The target is a PadR family transcriptional regulator from Fervidicoccus fontis.

Target sequence: MPKRRKKEDYIFEDSKRIMQKGGFKMILMYFLEEKSMSGYEIMKTIESYFNGEYSPSPGIVYPTLQMLEEVEFVKSQAIGNKKIYMLTEKGKKYLEENREEVEAILRKIREVSSLKDNTIFNSLKKLIGTLHLYSSEINEEKAKAVTEILDDARKKIIKIFEGDQNG

Starting minibinder: MKEFEEMVELLKSGDKDDYKEAYKRFKKSLKDSDDVAEVYGDENGEISEEGYEKLFKNFAKEAGFDYEEYLEDQ

Folding the sequences together gives this model.
């Protein structure tokens, strides 16, 4: 009963639901507004935008582009051996009418990406879970001991970044 | 881009089982898209096997692989 979802789990589910409800097409259109691109270039652009933390599958990118072309939000042109996608005027209008939603979706994905796929974050989640498991057993002596462990970890982490300043 | 590169490697092999694996991964990623299902799916949002095959063939061709040419030679 008292098990509550962590904030990051809640954010992840909300972002996944938005993507399933048509948010991904708006992401594709957002990036195509900036530059006409092939499907491969779109995937690289999205991955780079999210610092490698979100990399969309070809299984959703290419069918979504095909769907966007079918409903005339995008068009394509063969340039060399590549198929280059670009927004139509209809697509540009749709994107502008939904600008706030698109930008909200991008913010949600960035939040989830920075939390979900970070190995440091996963280690932190395990630590928090451990403290929760034993929370009713923490007395003043144990709290002091745990605090000293956390303070030592913090100092060691700082040394990692300060040691890289100038070799 | 790891998933894309893995699918391309599967398609490059020309092996029938590797083709099936790439197709399976493609379908798995696609099944959660309401937008694609609205255009290509039936009344219940279900895309037919023929629909999945067409979408995958278009992807494969755009990635540089002629699906029928590879399968016919195998």
């Amino acid at each position: 009963m008292p098990k509550r979802r962590k904030k990051e789990d809640y954010i992840f589910e909300d972002s996944k639901r938005i993507m399933q409800k048509g948010g991904f097409k708006m992401i594709l259109m957002y990036f195509l507004e900036e530059k006409s691109m092939s499907g491969y270039e779109i995937m690289k652009t999205i991955e780079s935008y999210f610092n490698g933390e979100y990399s969309p599958s070809p299984g959703i990118v290419y069918p979504t582009l095909q769907m966007l072309e079918e409903v005339e939000f995008v068009k394509s042109q063969a340039i060399g051996n590549k198929k280059i996608y670009m927004l139509t005027e209809k697509g540009k209008k749709y994107l502008e009418e939904n600008r706030e939603e698109v930008e909200a979706i991008l913010r949600k994905i960035r939040e989830v990406s920075s939390l979900k796929d970070n190995t440091i974050f996963n280690s932190l989640k395990k630590l928090i879970g451990t403290l929760h498991l034993y929370s009713s057993e923490i007395n003043e002596e144990k709290a002091k001991a745990v605090t000293e462990i956390l303070d030592d970890a913090r100092k060691k982490i700082i040394k990692i970044f300060e040691g890289d300043q100038n070799g | 881009m790891k998933e894309f590169e893995e699918m391309v490697e599967l398609l490059k092999s020309g092996d029938k089982d590797d083709y099936k694996e790439a197709y399976k991964r493609f379908k798995k990623s696609l099944k959660d898209s309401d937008d694609v299902a609205e255009v290509y799916g039936d009344e219940n949002g279900e895309i037919s096997e023929e629909g999945y095959e067409k979408l995958f063939k278009n992807f494969a061709k755009e990635a540089g692989f002629d699906y029928e040419e590879y399968l016919e030679d195998q």

All structures and binding outcomes described here are computed predictions, not measurements.

## Candidate 1: D73E

With D73E, the design is expected to bind about as well as the starting minibinder, which remains the reference. Position 73 lies near the end of the binder's fourth helix, and neither acidic side chain keeps steady contact with the target.

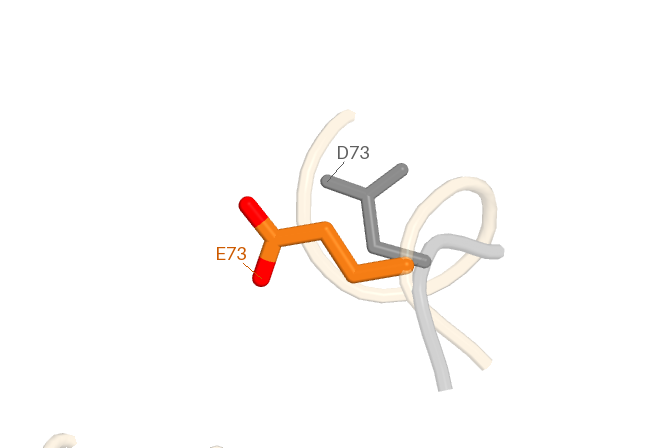
D73E, with the old side chain in gray and the new one in orange; target residues, blue in these close-ups, are too distant to appear here. The close-ups each come from a single predicted structure, whose polar contacts are dashed; a bond that most other predictions lack is treated as absent in the text.

## Candidate 2: F26N

F26N is expected to make a much weaker binder and is dropped. In the reference, F26 on the binder's second helix rests against target P58, G59 and P63. Proline and glycine offer a shallow, largely nonpolar surface that suits an aromatic ring. A small, polar asparagine probably cannot cover it, although the candidate's placement is too uncertain to read new contacts.

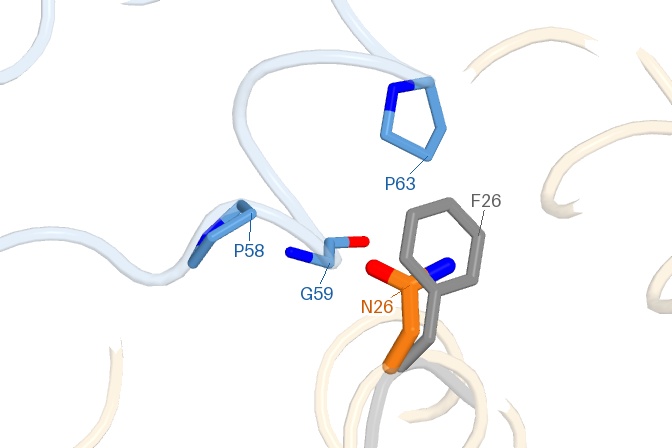
F26N laid onto the reference pose, beside target P58, G59 and P63.

## Candidate 3: E3S/F26L

The pair E3S/F26L is also expected to give a far weaker binder, so the reference stands. E3, on the binder's first helix, hydrogen-bonds to target S57 and touches P58. Serine has less reach, while leucine at 26 stays nonpolar but lacks the ring's broad face. No reliable complex emerges, and either substitution could be responsible.

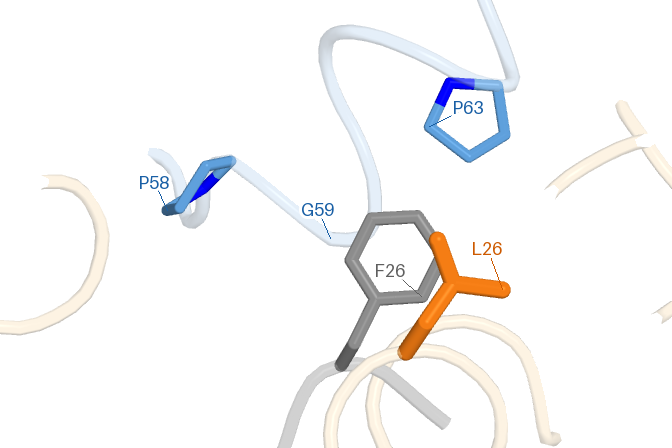
F26L near target P58, G59 and P63.

## Candidate 4: E3Q/V39I

A much weaker binder is expected from E3Q/V39I, and neither substitution is kept. Glutamine removes the charge from the binder side chain that meets target S57. Isoleucine adds bulk on the third helix, where V39 lies against target M67 and E70. Both changes look mild, yet the predicted binding mode becomes unreliable, leaving no contacts to explain the loss.

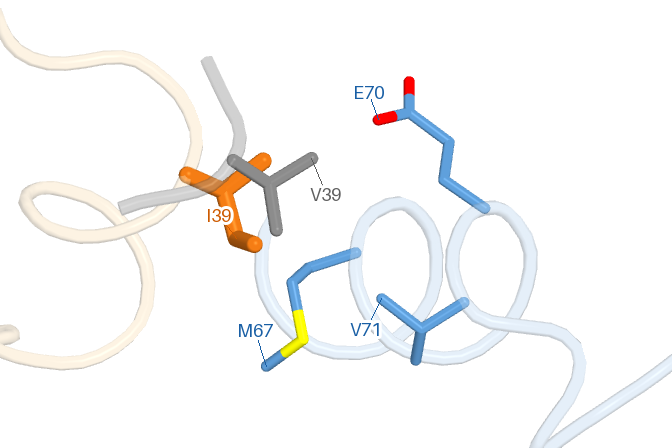
V39I near target M67, E70 and V71.

## Candidate 5: E3M/F26L

E3M/F26L is expected to be a far weaker binder and is set aside. Methionine cannot reproduce glutamate's hydrogen bond to target S57, and leucine again replaces the binder's ring over the proline-rich patch. The model finds no dependable placement. F26L is shared with candidate 3, but both candidates also alter E3, so its own effect is unresolved.

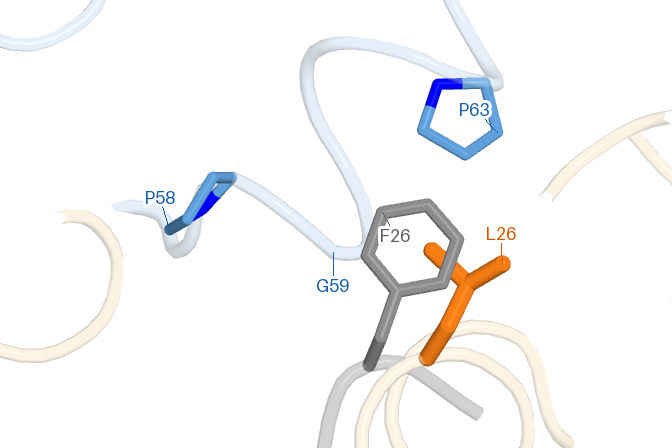
F26L beside target P58, G59 and P63.

## Candidate 6: S29D

S29D is expected to yield a stronger binder and becomes the reference. On the binder's second helix, S29 hydrogen-bonds to target S57 and touches G59. Aspartate keeps both interactions and also reaches target I60. A carboxylate is a good hydrogen-bond acceptor and often sits well near the start of a helix, which may explain its fit here. The gain comes even though binder E3 loses its own hydrogen bond to S57.

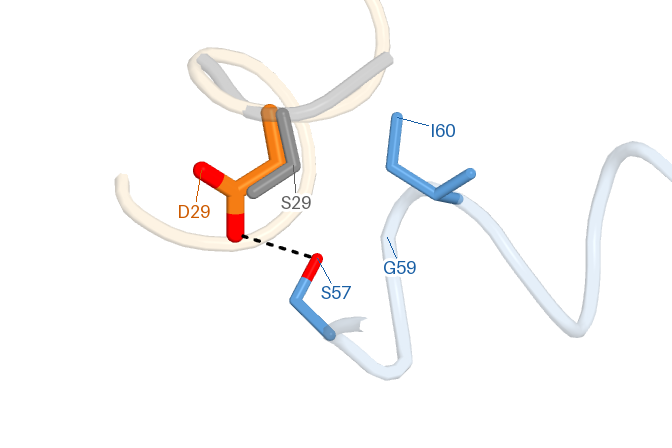
S29D with target S57, G59 and I60.

## Candidate 7: S33Y/Y40L

Together, S33Y/Y40L are expected to produce a stronger binder still, and both enter the reference. S33, in a binder loop, only grazes the target, whereas tyrosine lies against target M19, Q20 and I60. On the binder's third helix, leucine at 40 gives up a hydrogen bond to the backbone of target Q66 but keeps the packing against Q66, M67 and E70. Nearby, binder V36 gains contact with target T64 and M67.

Covering more nonpolar surface with the new ring is a plausible source of the gain, but neither substitution is tested alone.

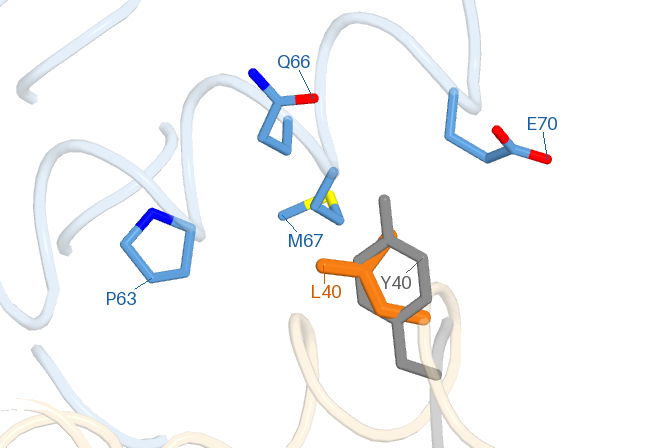
Y40L with target P63, Q66, M67 and E70.

## Candidate 8: V36A

V36A is expected to leave a much weaker binder and is not carried forward. V36, on the binder's third helix, nestles against target P63, T64 and M67. Alanine leaves no trustworthy model of the complex, presumably because a lone methyl group underfills this site.

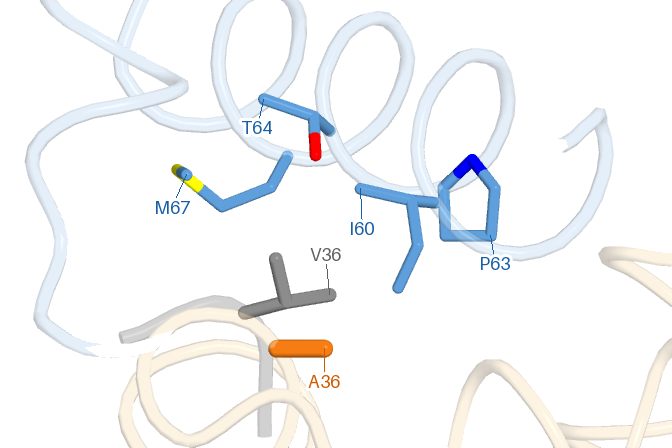
V36A near target I60, P63, T64 and M67.

## Candidate 9: V36K/E62Q

With V36K/E62Q, the expectation is again a far weaker binder, and the reference holds. Lysine at 36 makes no steady target contact, and neighboring binder D35 loses its salt bridge to target K25. On the binder's fourth helix, glutamine at 62 preserves glutamate's packing on target Y62, K83 and Y85, along with the hydrogen bond to Y85. The contacts suggest that a long, charged side chain suits position 36 poorly, though losing the negative charge near target K83 could also matter.

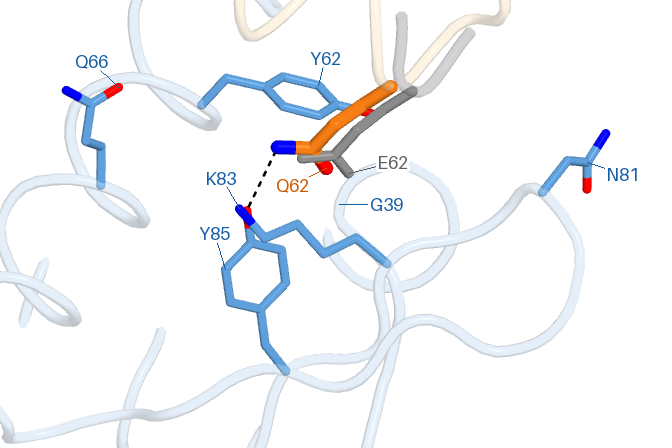
E62Q among target G39, Y62, Q66, N81, K83 and Y85.

## Candidate 10: F4V/V36L

F4V/V36L is expected to be a weaker binder and is discarded. On the binder's first helix, valine still touches target Y40, M43 and P58, as F4 does. Leucine likewise keeps the partners of V36. Elsewhere, binder D29 loses its hydrogen bond to target S57, and F26 trades target P63 for Y62. Shrinking one side chain and enlarging another may reseat the helices less favorably, even with the same neighbors at both sites.

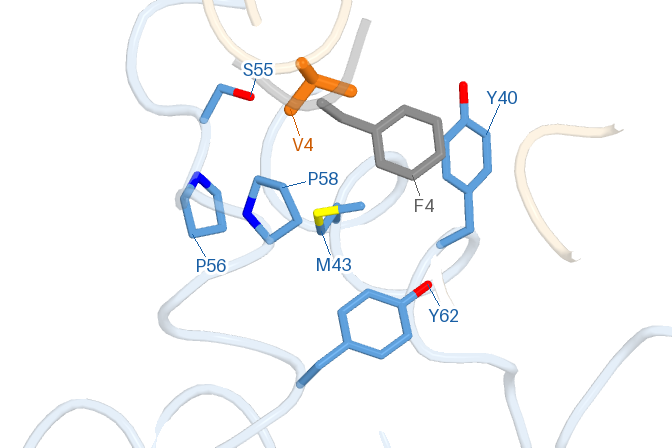
F4V with target Y40, M43, S55, P56, P58 and Y62.

## Candidate 11: D35E/V36I

A weaker binder is also expected from D35E/V36I, leaving the reference unchanged. Glutamate at binder position 35 keeps the salt bridge to target K25, but touches M67 in place of G22. Isoleucine retains valine's contacts. However, the backbone hydrogen bond between binder D34 and target Q20 disappears, suggesting that the extra bulk at one or both positions displaces the start of the binder's third helix.

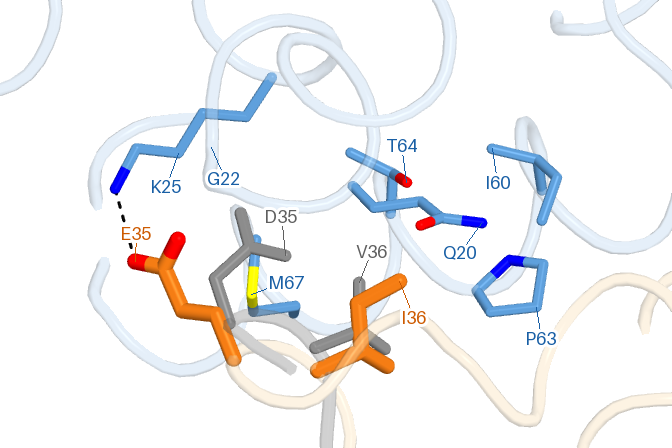
D35E/V36I among target Q20, G22, K25, I60, P63, T64 and M67.

## Candidate 12: E3V/V36D

E3V/V36D is expected to make a far weaker binder and is not retained. Valine at 3 only brushes target S57, and aspartate at 36 loses steady contact altogether. The whole binder shifts, with its M1 leaving target Y40, M43 and K44. Burying a carboxylate against a mostly nonpolar surface is costly, which fits the result, but E3V may contribute too.

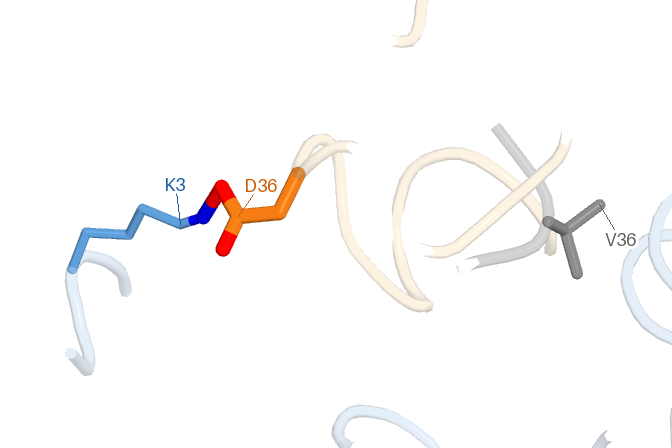
V36D, with the reference binder laid onto the new pose and target K3 drawn.

## Candidate 13: F65E/D73E

F65E/D73E is expected to be a stronger binder and takes over as the reference. Both positions lie on the binder's fourth helix. F65 has no steady target contact, while glutamate there reaches target N81; position 73 stays out of contact. Binder E3 also regains its hydrogen bond to target S57, although several contacts with target P58 and P63 are lost.

Added negative charge may suit the neighborhood of target K82 and K83. Since D73E makes little difference in candidate 1, F65E is the likelier contributor, but it is not tested alone.

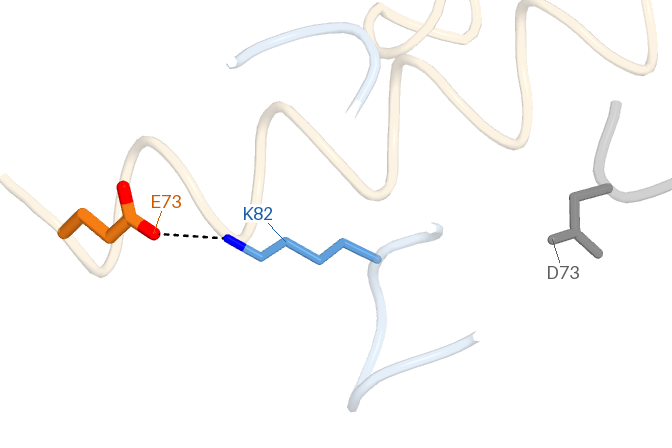
D73E near target K82, with the previous reference laid onto the new pose.

## Candidate 14: D66M

D66M is expected to give a much weaker binder and is dropped. D66, on the binder's fourth helix, hydrogen-bonds to target Y62 and to the backbone of target Y40. Methionine touches both and reaches M43 and P58 as well, but forms neither bond. Binder M1 and E3 lose their hydrogen bonds too. Extra nonpolar contact apparently cannot replace a well-placed polar anchor.

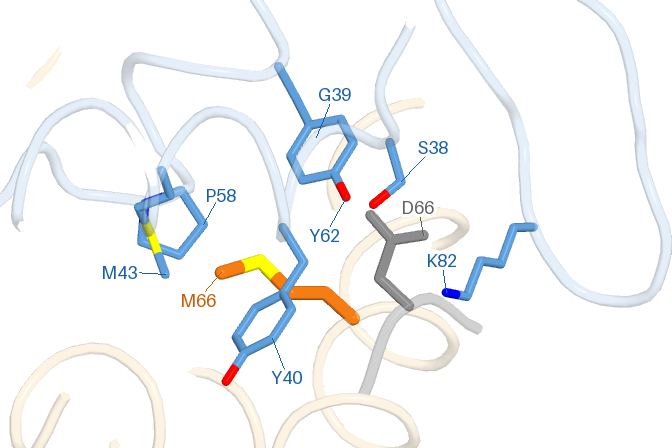
D66M among target S38, G39, Y40, M43, P58, Y62 and K82.

## Candidate 15: D32N

For D32N, the expectation is an essentially equivalent binder, so the reference stays. Aspartate and asparagine both touch target Q20 from a binder loop, suggesting that charge matters little here.

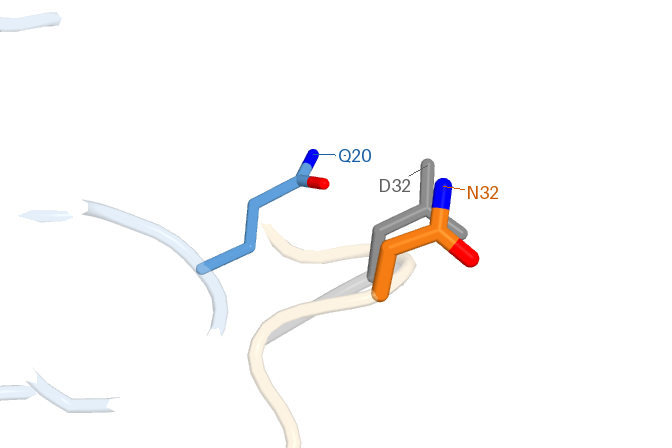
D32N beside target Q20.

## The resulting design

The best design overall is candidate 13, which carries S29D/S33Y/Y40L/F65E/D73E and is expected to be a much stronger binder than the starting sequence.

Final sequence: MKEFEEMVELLKSGDKDDYKEAYKRFKKDLKDYDDVAEVLGDENGEISEEGYEKLFKNFAKEAGEDYEEYLEEQ

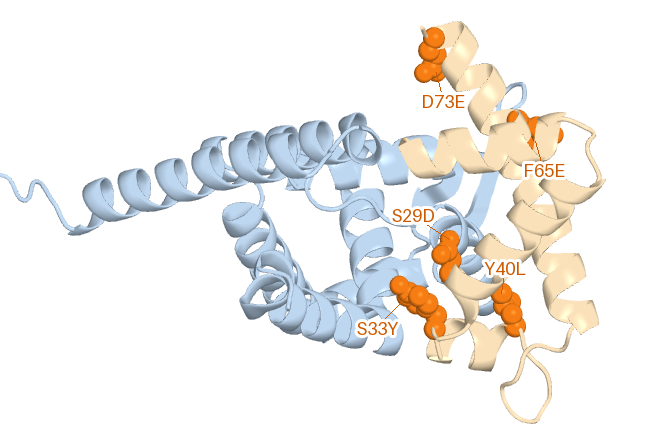
The final complex, with the target in pale blue, the binder in pale orange and the substituted side chains as orange spheres.

## What the target wants

The predictions favor nonpolar packing along the target's P58 to M67 stretch. Binder position 26 does best with phenylalanine, and position 36 with valine. Alanine at 36 fares badly, and larger or charged replacements appear only in weaker pairs. Binder M1 and F4 cover target Y40 and M43, while Y33 and L40, favored as a pair, meet target M19 and I60 on one side and Q66 and M67 on the other.

Around this packing, the predictions favor acidic binder side chains with specific target partners: D29 and E3 at S57, D35 at K25, E62 at Y85, and D66 at Y62 and the Y40 backbone. Glutamate also appears to suit position 65, while 32 and 73 tolerate conservative changes. The models argue against shrinking the central nonpolar side chains, placing charge at 36, or exchanging the hydrogen bonds of D66 for hydrophobic bulk.